Engineer: The target is a bacterial YCII-related domain-containing protein: MRFMLLMIPKGYESAAPGTTPDAKAVEAMMKYNESLASAGVLLTLDGLHPPSMGARVTFNGGNPKVTQGISPDVKEVLGGYWQILHEHISLPFHPETSQAVFTLNP

The starting antibody Fv is: VH: QVKLVESGGGVVQPGRSLRLSCEASGFSVIVANMHWVRQAPGKGLEWVAVIRPTEGRKYYADSVKGRFTISRDNSKNTVFMQMDSLRAEDTAVYYCHREYLLGGYTFEYWGQGTLVTVSS VL: DIQMTQSPSTLSASVGDRVTITCRASQSVYNELAWYQQKAGKAPKLLIYKASYLASGVPSRFSGSGSETDFTLTISSLQPDDVATYYCQQENSYPYTFGQGTKVEIK

Predicted structure:
Amino acid sequence: MRFMLLMIPKGYESAAPGTTPDAKAVEAMMKYNESLASAGVLLTLDGLHPPSMGARVTFNGGNPKVTQGISPDVKEVLGGYWQILHEHISLPFHPETSQAVFTLNP
Amino acid sequence: QVKLVESGGGVVQPGRSLRLSCEASGFSVIVANMHWVRQAPGKGLEWVAVIRPTEGRKYYADSVKGRFTISRDNSKNTVFMQMDSLRAEDTAVYYCHREYLLGGYTFEYWGQGTLVTVSS
Amino acid sequence: DIQMTQSPSTLSASVGDRVTITCRASQSVYNELAWYQQKAGKAPKLLIYKASYLASGVPSRFSGSGSETDFTLTISSLQPDDVATYYCQQENSYPYTFGQGTKVEIK
Repeated sequence: MRFMLLMIPKGYESAAPGTTPDAKAVEAMMKYNESLASAGVLLTLDGLHPPSMGARVTFNGGNPKVTQGISPDVKEVLGGYWQILHEHISLPFHPETSQAVFTLNP
Repeated sequence: QVKLVESGGGVVQPGRSLRLSCEASGFSVIVANMHWVRQAPGKGLEWVAVIRPTEGRKYYADSVKGRFTISRDNSKNTVFMQMDSLRAEDTAVYYCHREYLLGGYTFEYWGQGTLVTVSS
Repeated sequence: DIQMTQSPSTLSASVGDRVTITCRASQSVYNELAWYQQKAGKAPKLLIYKASYLASGVPSRFSGSGSETDFTLTISSLQPDDVATYYCQQENSYPYTFGQGTKVEIK
């Protein structure tokens, strides 16, 4: 079964100049990536551009409305994702990153 | 600890081919963007090519499209660049460069470079 | 391709001076701009990514600002260790492109 794991970094785009990431969280993320690679289950790993470079498409009566960028009210912004070939989805804890998990059709 | 070691540089005549290698340790090459960047003697930096994580999409500078091919052997943890139809203007130090993207942060590492000289 | 233009080409300043280097893109690159430092005979080193975020281990006297097409690298108090050539690079779209470089010297 394939899984999609979403990384939702919070606050890093608004961090003050000179802010650095938590070293333990970085180490945990890198170790997780290595464990997926060595197990041969890492199918996709990709980063996303900031949401300001994207768009939202909403539908009213089947008619699309395209809104560039992100609403100021959006609190959960995707920063990257994994696709893995494994049911073991225990992700490393990261206090500044939320994560969501989805299963994918065969 | 992260390490990148380039090899395969040398002196060749125009029109000939060379294959560069970048052997990585301390991380798997499939988890990062792996780039080649070159610098002609006394000149600035020029981005040459990238192979992306996992499925390995490839992109090239216009100056090398159709002549250079980036590739990766995951079992050897090594990135390659096949350079065909070499020209004098390809003379440069070639750096292997890791761009590792995590949660909006960028972690990078550069090899020490390998010199390619194209002259008759 | 996105052309990156740095100014000045060479800059000479005294220790303790505030140093400013500019970089202009031929089209919007949003915040996808990096600054690199290269000392003579060495590989480049990342200073700033995404226009304003300081890379790990980089002294806080370095800062970046700007967005879209106009970007600035600032050294708040120039030190002897900062003698180097500085490059901006857009990372918005392939091919990535560097500016031509700015050589910083102590007078």

Analyst: All structures and binding effects here are model predictions, so experiments might show something different.

Engineer: With each chain numbered sequentially and target residues unprefixed, what does H:S28D/H:Y105T/L:Y53N do?

Analyst: H:S28 in CDR-H1 hydrogen-bonds to E34 through backbone and side chain, H:Y105 in CDR-H3 rests on P21, and L:Y53 in CDR-L2 grazes A15. Predicted affinity falls sharply, and no reliable binding arrangement emerges. Aspartate may repel E34, but any of these substitutions could be responsible.

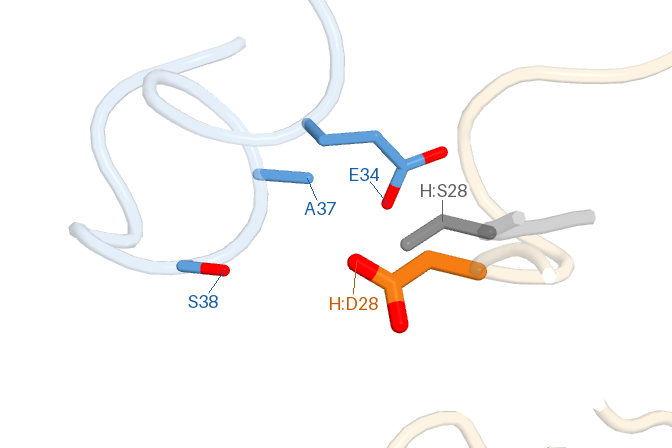
H:S28D near E34, A37 and S38, with the old side chain gray, the new one orange and target residues blue. Each close-up shows one of several predicted models, with close polar atoms joined by dashes; the discussion ignores those that don't recur across predictions.

Engineer: What about H:E55I/H:G104N on the starting design?

Analyst: H:E55 in CDR-H2 brushes L43 and T44, while H:G104 in CDR-H3 just reaches Y12. Predicted binding is essentially unchanged, so the start remains the current lead. Asparagine settles against Y12 and isoleucine only skims L43, apparently too little to matter.

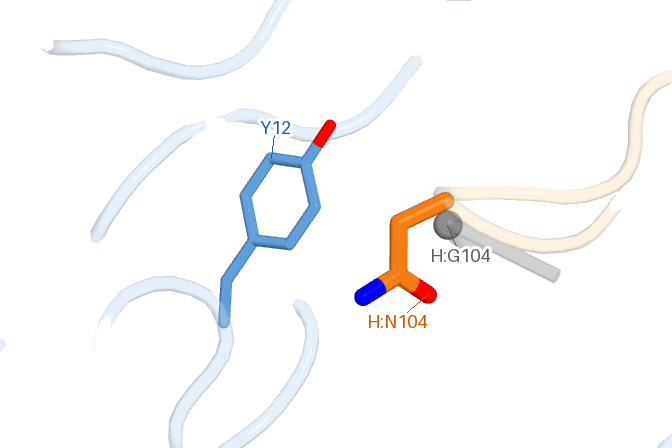
H:G104N beside target Y12.

Engineer: How does H:P53R/H:G104Y fare?

Analyst: H:P53 in CDR-H2 has only marginal contact with L45, as H:G104 does with Y12. The modelled interface improves, making this the current lead. Arginine lies against L45 and D46, hydrogen-bonds to the L45 backbone and takes over the D46 salt bridge from H:R52. Tyrosine covers Y12, H49 and P50. Both larger side chains probably fill underused space, though their contributions are not separated here.

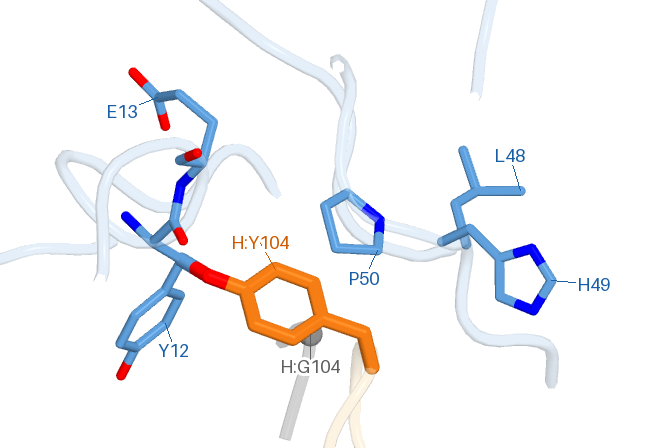
H:G104Y with target Y12, H49 and P50.

Engineer: And H:I30M/H:Y104R from there?

Analyst: H:I30 in CDR-H1 lightly touches A37, and H:Y104 has the ring contacts just described. Predicted affinity holds level, and neither substitution is kept. Methionine meets A37 and L42. Arginine stays on Y12, adding a backbone hydrogen bond, but gives up H49 and P50, while H:L102 loses V26. Gains and losses may cancel.

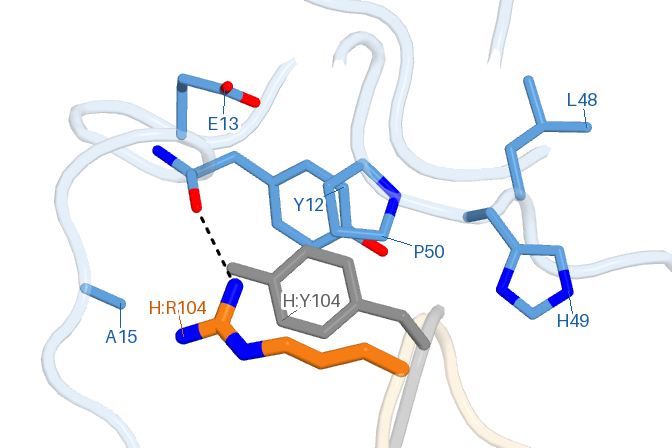
H:Y104R near target Y12, H49 and P50.

Engineer: What happens with H:F107L alone?

Analyst: H:F107 in CDR-H3 sits on a hydrophobic patch of P21, V26 and M30. The design is a comparable predicted binder, so phenylalanine stays. Leucine retains only M30, while contacts elsewhere come and go, including a new hydrogen bond from L:Y53 to the P17 backbone. The aromatic ring seems dispensable.

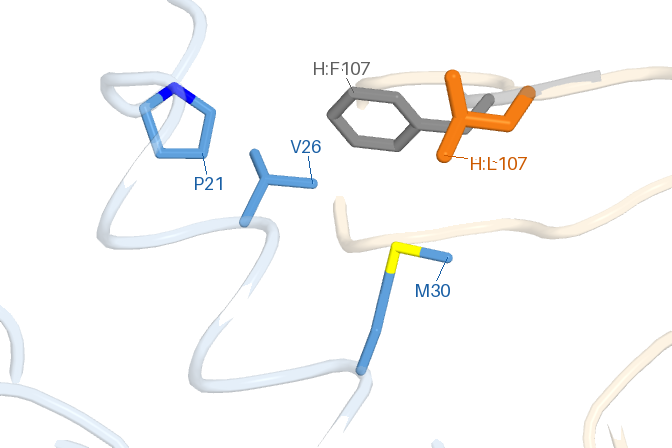
H:F107L facing target P21, V26 and M30.

Engineer: What does H:V31L/L:N31Q/L:Y53Q change?

Analyst: H:V31 in CDR-H1 contacts N33, L:N31 in CDR-L1 contacts M53, and L:Y53 skims G18, T19 and P50. The combination is predicted to strengthen binding and becomes the current lead. Leucine spans N33, E34 and A37 on the target helix. L:Q53 hydrogen-bonds to the P17 and G18 backbone, while L:Q31 hardly reaches M53. Elsewhere, H:Y104 trades Y12 for P17, H:Y105 bonds to the T19 backbone, and L:E32 releases H49. Fuller helix coverage and polar pairing with the loop backbone are both plausible causes.

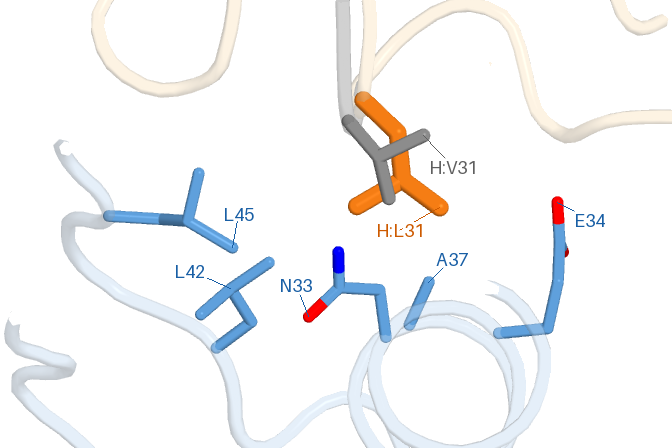
H:V31L alongside target N33, E34 and A37.

Engineer: Does L:Q31M make a difference?

Analyst: L:Q31 lies at the fringe, close to M53. The modelled complex is about as stable as before, and glutamine is retained. Methionine finds no lasting contact and H:Y104 slips off P17. This light-chain position appears to contribute little.

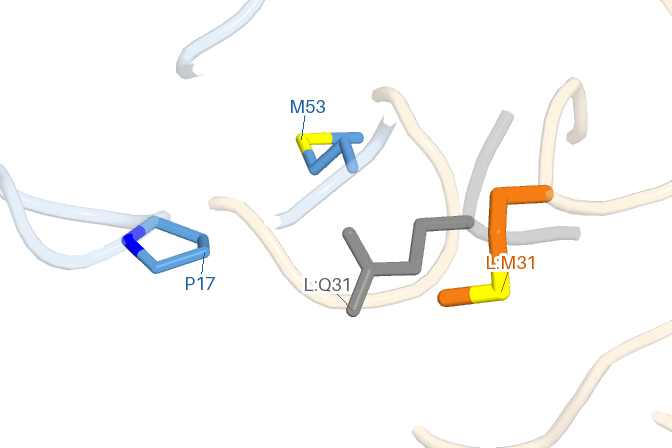
L:Q31M with target P17 and M53.

Engineer: What is predicted for H:S28D/H:R53A?

Analyst: H:S28 hydrogen-bonds to E34, and H:R53 leans on L45 while pairing with D46. The substitutions are predicted to destabilize the complex severely, leaving no dependable pose to inspect. Alanine cannot form the salt bridge, and aspartate puts a negative charge near E34. Both designs containing H:S28D fare badly, which casts suspicion on it without isolating it.

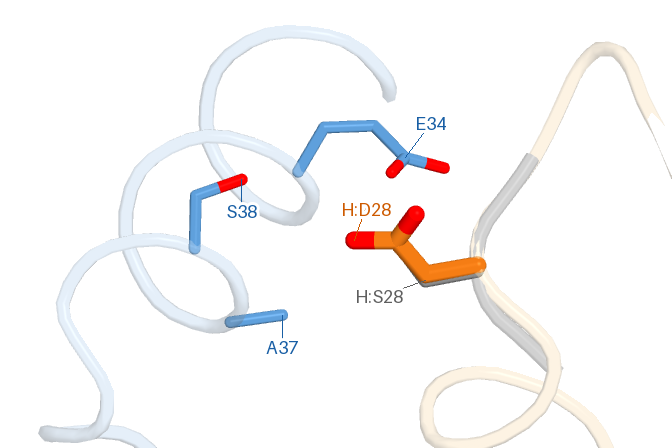
H:S28D next to target E34, A37 and S38.

Engineer: How about H:F107W?

Analyst: In the current lead, H:F107 touches V26 and M30. Predicted affinity hardly moves, so the substitution is set aside. Tryptophan contacts the same residues. H:Y104 gains G18, but the hydrogen bonds from H:Y100 to N33 and L:Q53 to G18 disappear. Extra bulk seems to offer no net benefit.

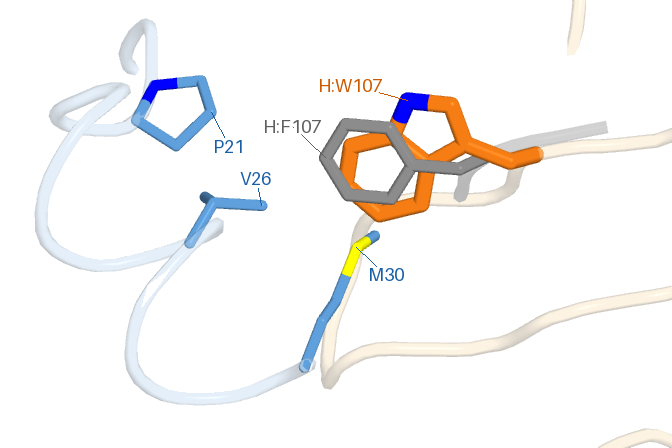
H:F107W near target P21, V26 and M30.

Engineer: What comes of H:Y100M/H:Y104R?

Analyst: H:Y100 in CDR-H3 lies against M30 and hydrogen-bonds to N33, while H:Y104 covers P17, H49, P50 and M53. This is a poorer predicted binder. Methionine makes no persistent contact, arginine merely grazes T19, and L:K50 loses its hydrogen bond to H49. Flexible chains probably replace these broad rings poorly here, although H:Y104R is tolerated alongside H:I30M in the earlier lead.

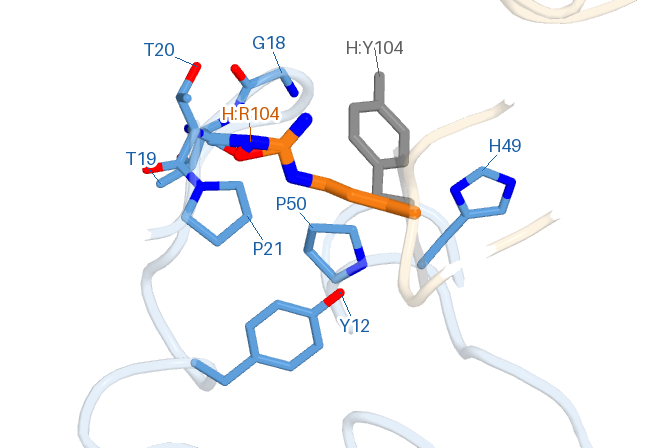
H:Y104R among target T19, H49 and P50.

Engineer: And H:S28I/H:Y100D?

Analyst: Both original residues grip the helix, H:S28 at E34 and H:Y100 at M30 and N33. The modelled interface deteriorates greatly, and the binder shifts. Isoleucine touches E34 without the hydrogen bonds, aspartate has no stable partner, and H:L102 leaves M29. Losing two helix anchors together is the likely cause.

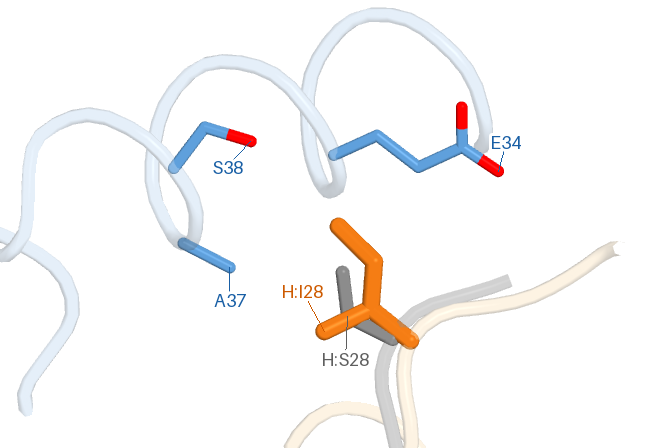
H:S28I beside target E34, A37 and S38.

Engineer: Where does H:F27L/H:G103Y/H:Y104S land?

Analyst: H:F27 in CDR-H1 brushes E34. In CDR-H3, H:G103 skims G47, L48 and G79, and H:Y104 covers its patch around H49. The set is predicted to weaken binding. The new tyrosine lies along G47 through P50 and hydrogen-bonds to the G18 and T19 backbone, while serine bonds to the G47 backbone. However, the binder moves and H:Y100 loses M30 and N33, so the new contacts may come at the expense of more useful ones.

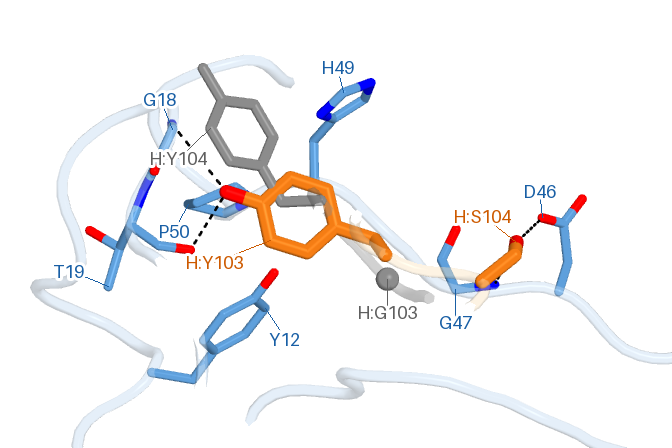
H:G103Y/H:Y104S with target G18, T19, G47, H49 and P50.

Engineer: What does H:F27L do by itself?

Analyst: The phenylalanine has only that glancing contact with E34. Predicted affinity falls. Leucine actually sits more closely against E34, but H:R53 loses L45, and the backbone of G18 and T19 loses its hydrogen bonds to L:Q53 and H:Y105. Local contacts do not explain the result; perhaps the ring supports the shape of CDR-H1. This substitution could also account for some of the previous design's decline.

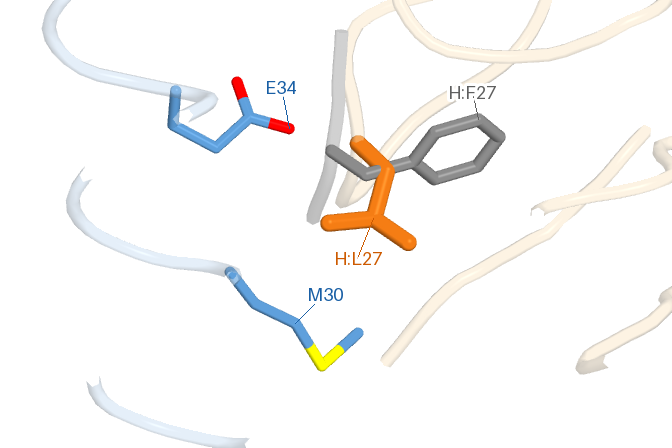
H:F27L near target M30 and E34.

Engineer: How does H:F107I compare?

Analyst: The current lead is still the one that introduces H:L31, with H:F107 on V26 and M30. Predicted affinity rises, and isoleucine is carried forward. It contacts only M30, while H:Y105 gains V26 and H:Y104 gains G18, although the hydrogen bonds to G18 and T19 go. Since leucine is neutral in an earlier lead, smaller size alone is an unlikely explanation. Isoleucine's branching near the backbone may help neighbouring residues settle.

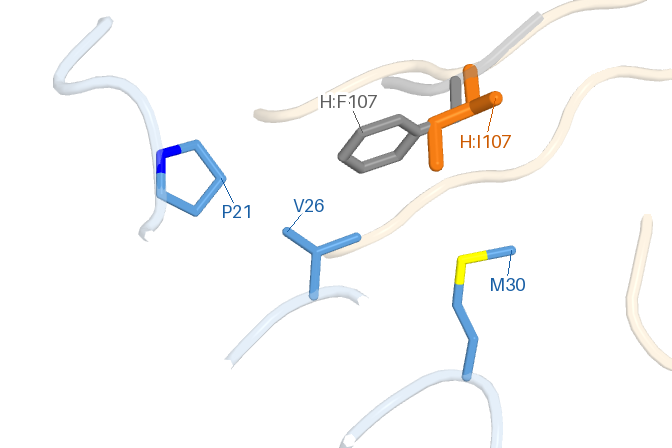
H:F107I opposite target P21, V26 and M30.

Engineer: What about H:R53H?

Analyst: H:R53 forms the salt bridge to D46. Predicted binding stays much the same, and arginine remains. Histidine rests on L45 instead, and H:T54 gains a hydrogen bond to T44. These contacts with the target strand may compensate for the missing charge pair.

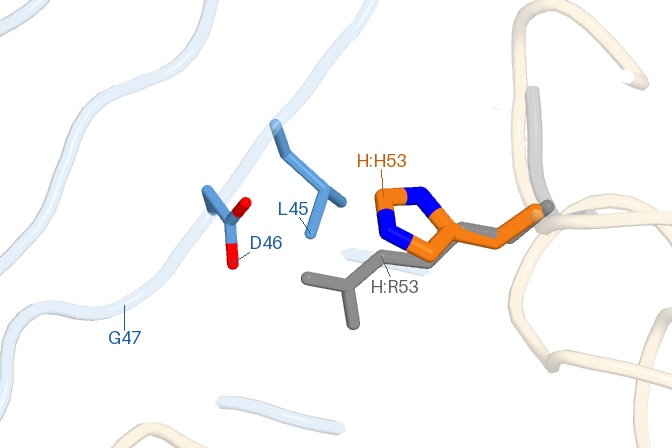
H:R53H alongside target L45, D46 and G47.

Engineer: What is the effect of H:Y104N?

Analyst: H:Y104 now spans P17, G18, H49, P50 and M53. The modelled interface deteriorates. Asparagine keeps G18 and hydrogen-bonds to H49 but misses both prolines and M53. This isolated change suggests that broad ring packing is worth more here than the added hydrogen bond.

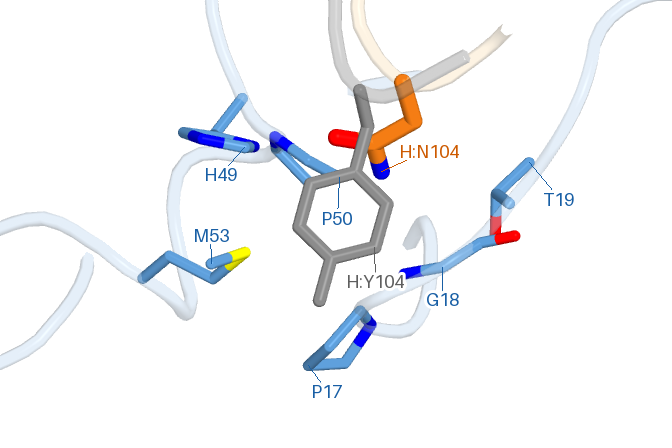
H:Y104N amid target P17, G18, H49, P50 and M53.

Engineer: And H:T54S/L:Q31N/L:Q53Y?

Analyst: H:T54 in CDR-H2 contacts L42 and T44, L:Q31 brushes H49 and M53, and L:Q53 rests on G18. The result is a much poorer predicted binder. Serine keeps only T44, asparagine grazes M53, and the restored tyrosine lies on P17 and G18. H:Y104 exchanges P17, H49 and M53 for Y12. The loss of threonine's methyl group may matter, as may competition between the tyrosines, but the effects cannot be separated.

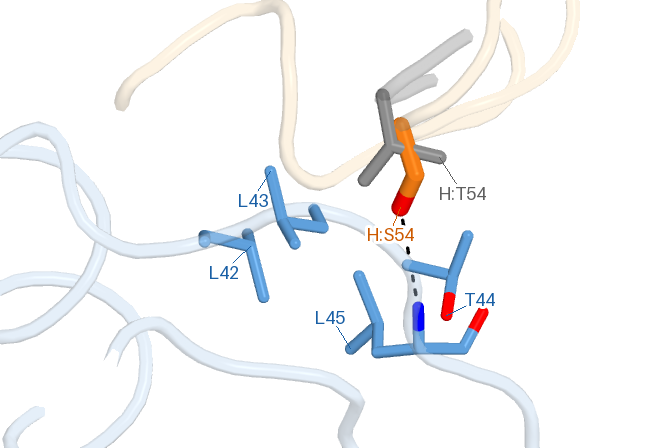
H:T54S beside target L42, L43, T44 and L45.

Engineer: Which design is best overall?

Analyst: The one carrying H:V31L/H:P53R/H:G104Y/H:F107I/L:N31Q/L:Y53Q. It is a far better predicted binder than the start, with moderate confidence in its modelled interface. Its sequence is: VH: QVKLVESGGGVVQPGRSLRLSCEASGFSVILANMHWVRQAPGKGLEWVAVIRRTEGRKYYADSVKGRFTISRDNSKNTVFMQMDSLRAEDTAVYYCHREYLLGYYTIEYWGQGTLVTVSS VL: DIQMTQSPSTLSASVGDRVTITCRASQSVYQELAWYQQKAGKAPKLLIYKASQLASGVPSRFSGSGSETDFTLTISSLQPDDVATYYCQQENSYPYTFGQGTKVEIK

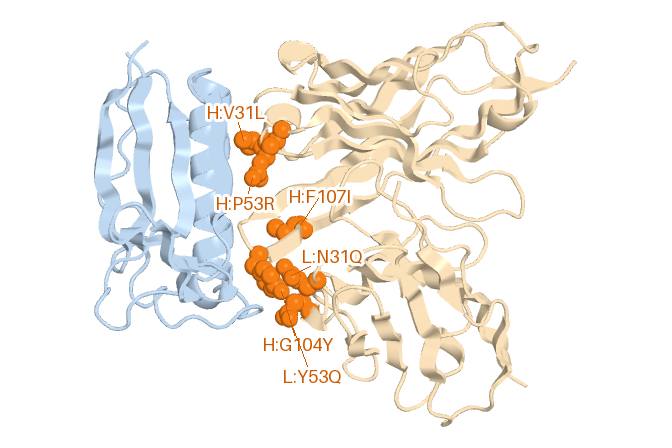
The final complex, with the target pale blue, the binder pale orange and side chains that differ from the start as orange spheres.

Engineer: What does this target want from a binder?

Analyst: Along the helix from V26 to A37, the predictions favor hydrogen bonds from H:S28 and H:Y100, with hydrophobic packing from H:L31, H:L102, H:Y105 and H:I107. Between the loops around P17 and H49, they favor a broad aromatic ring at H:104. Single substitutions best support H:Y104, H:I107 and keeping H:F27 despite its slight contact. Near the strand, arginine or histidine serves at H:53. Support for H:T54 there, and for polar L:Q53 beside G18, comes only from combined changes.

The predictions argue against shrinking H:Y104 and, less directly, against an acidic or bulky hydrophobic residue at H:28 or replacing H:Y100. They also caution against new contacts that cost the binder its hold on the helix.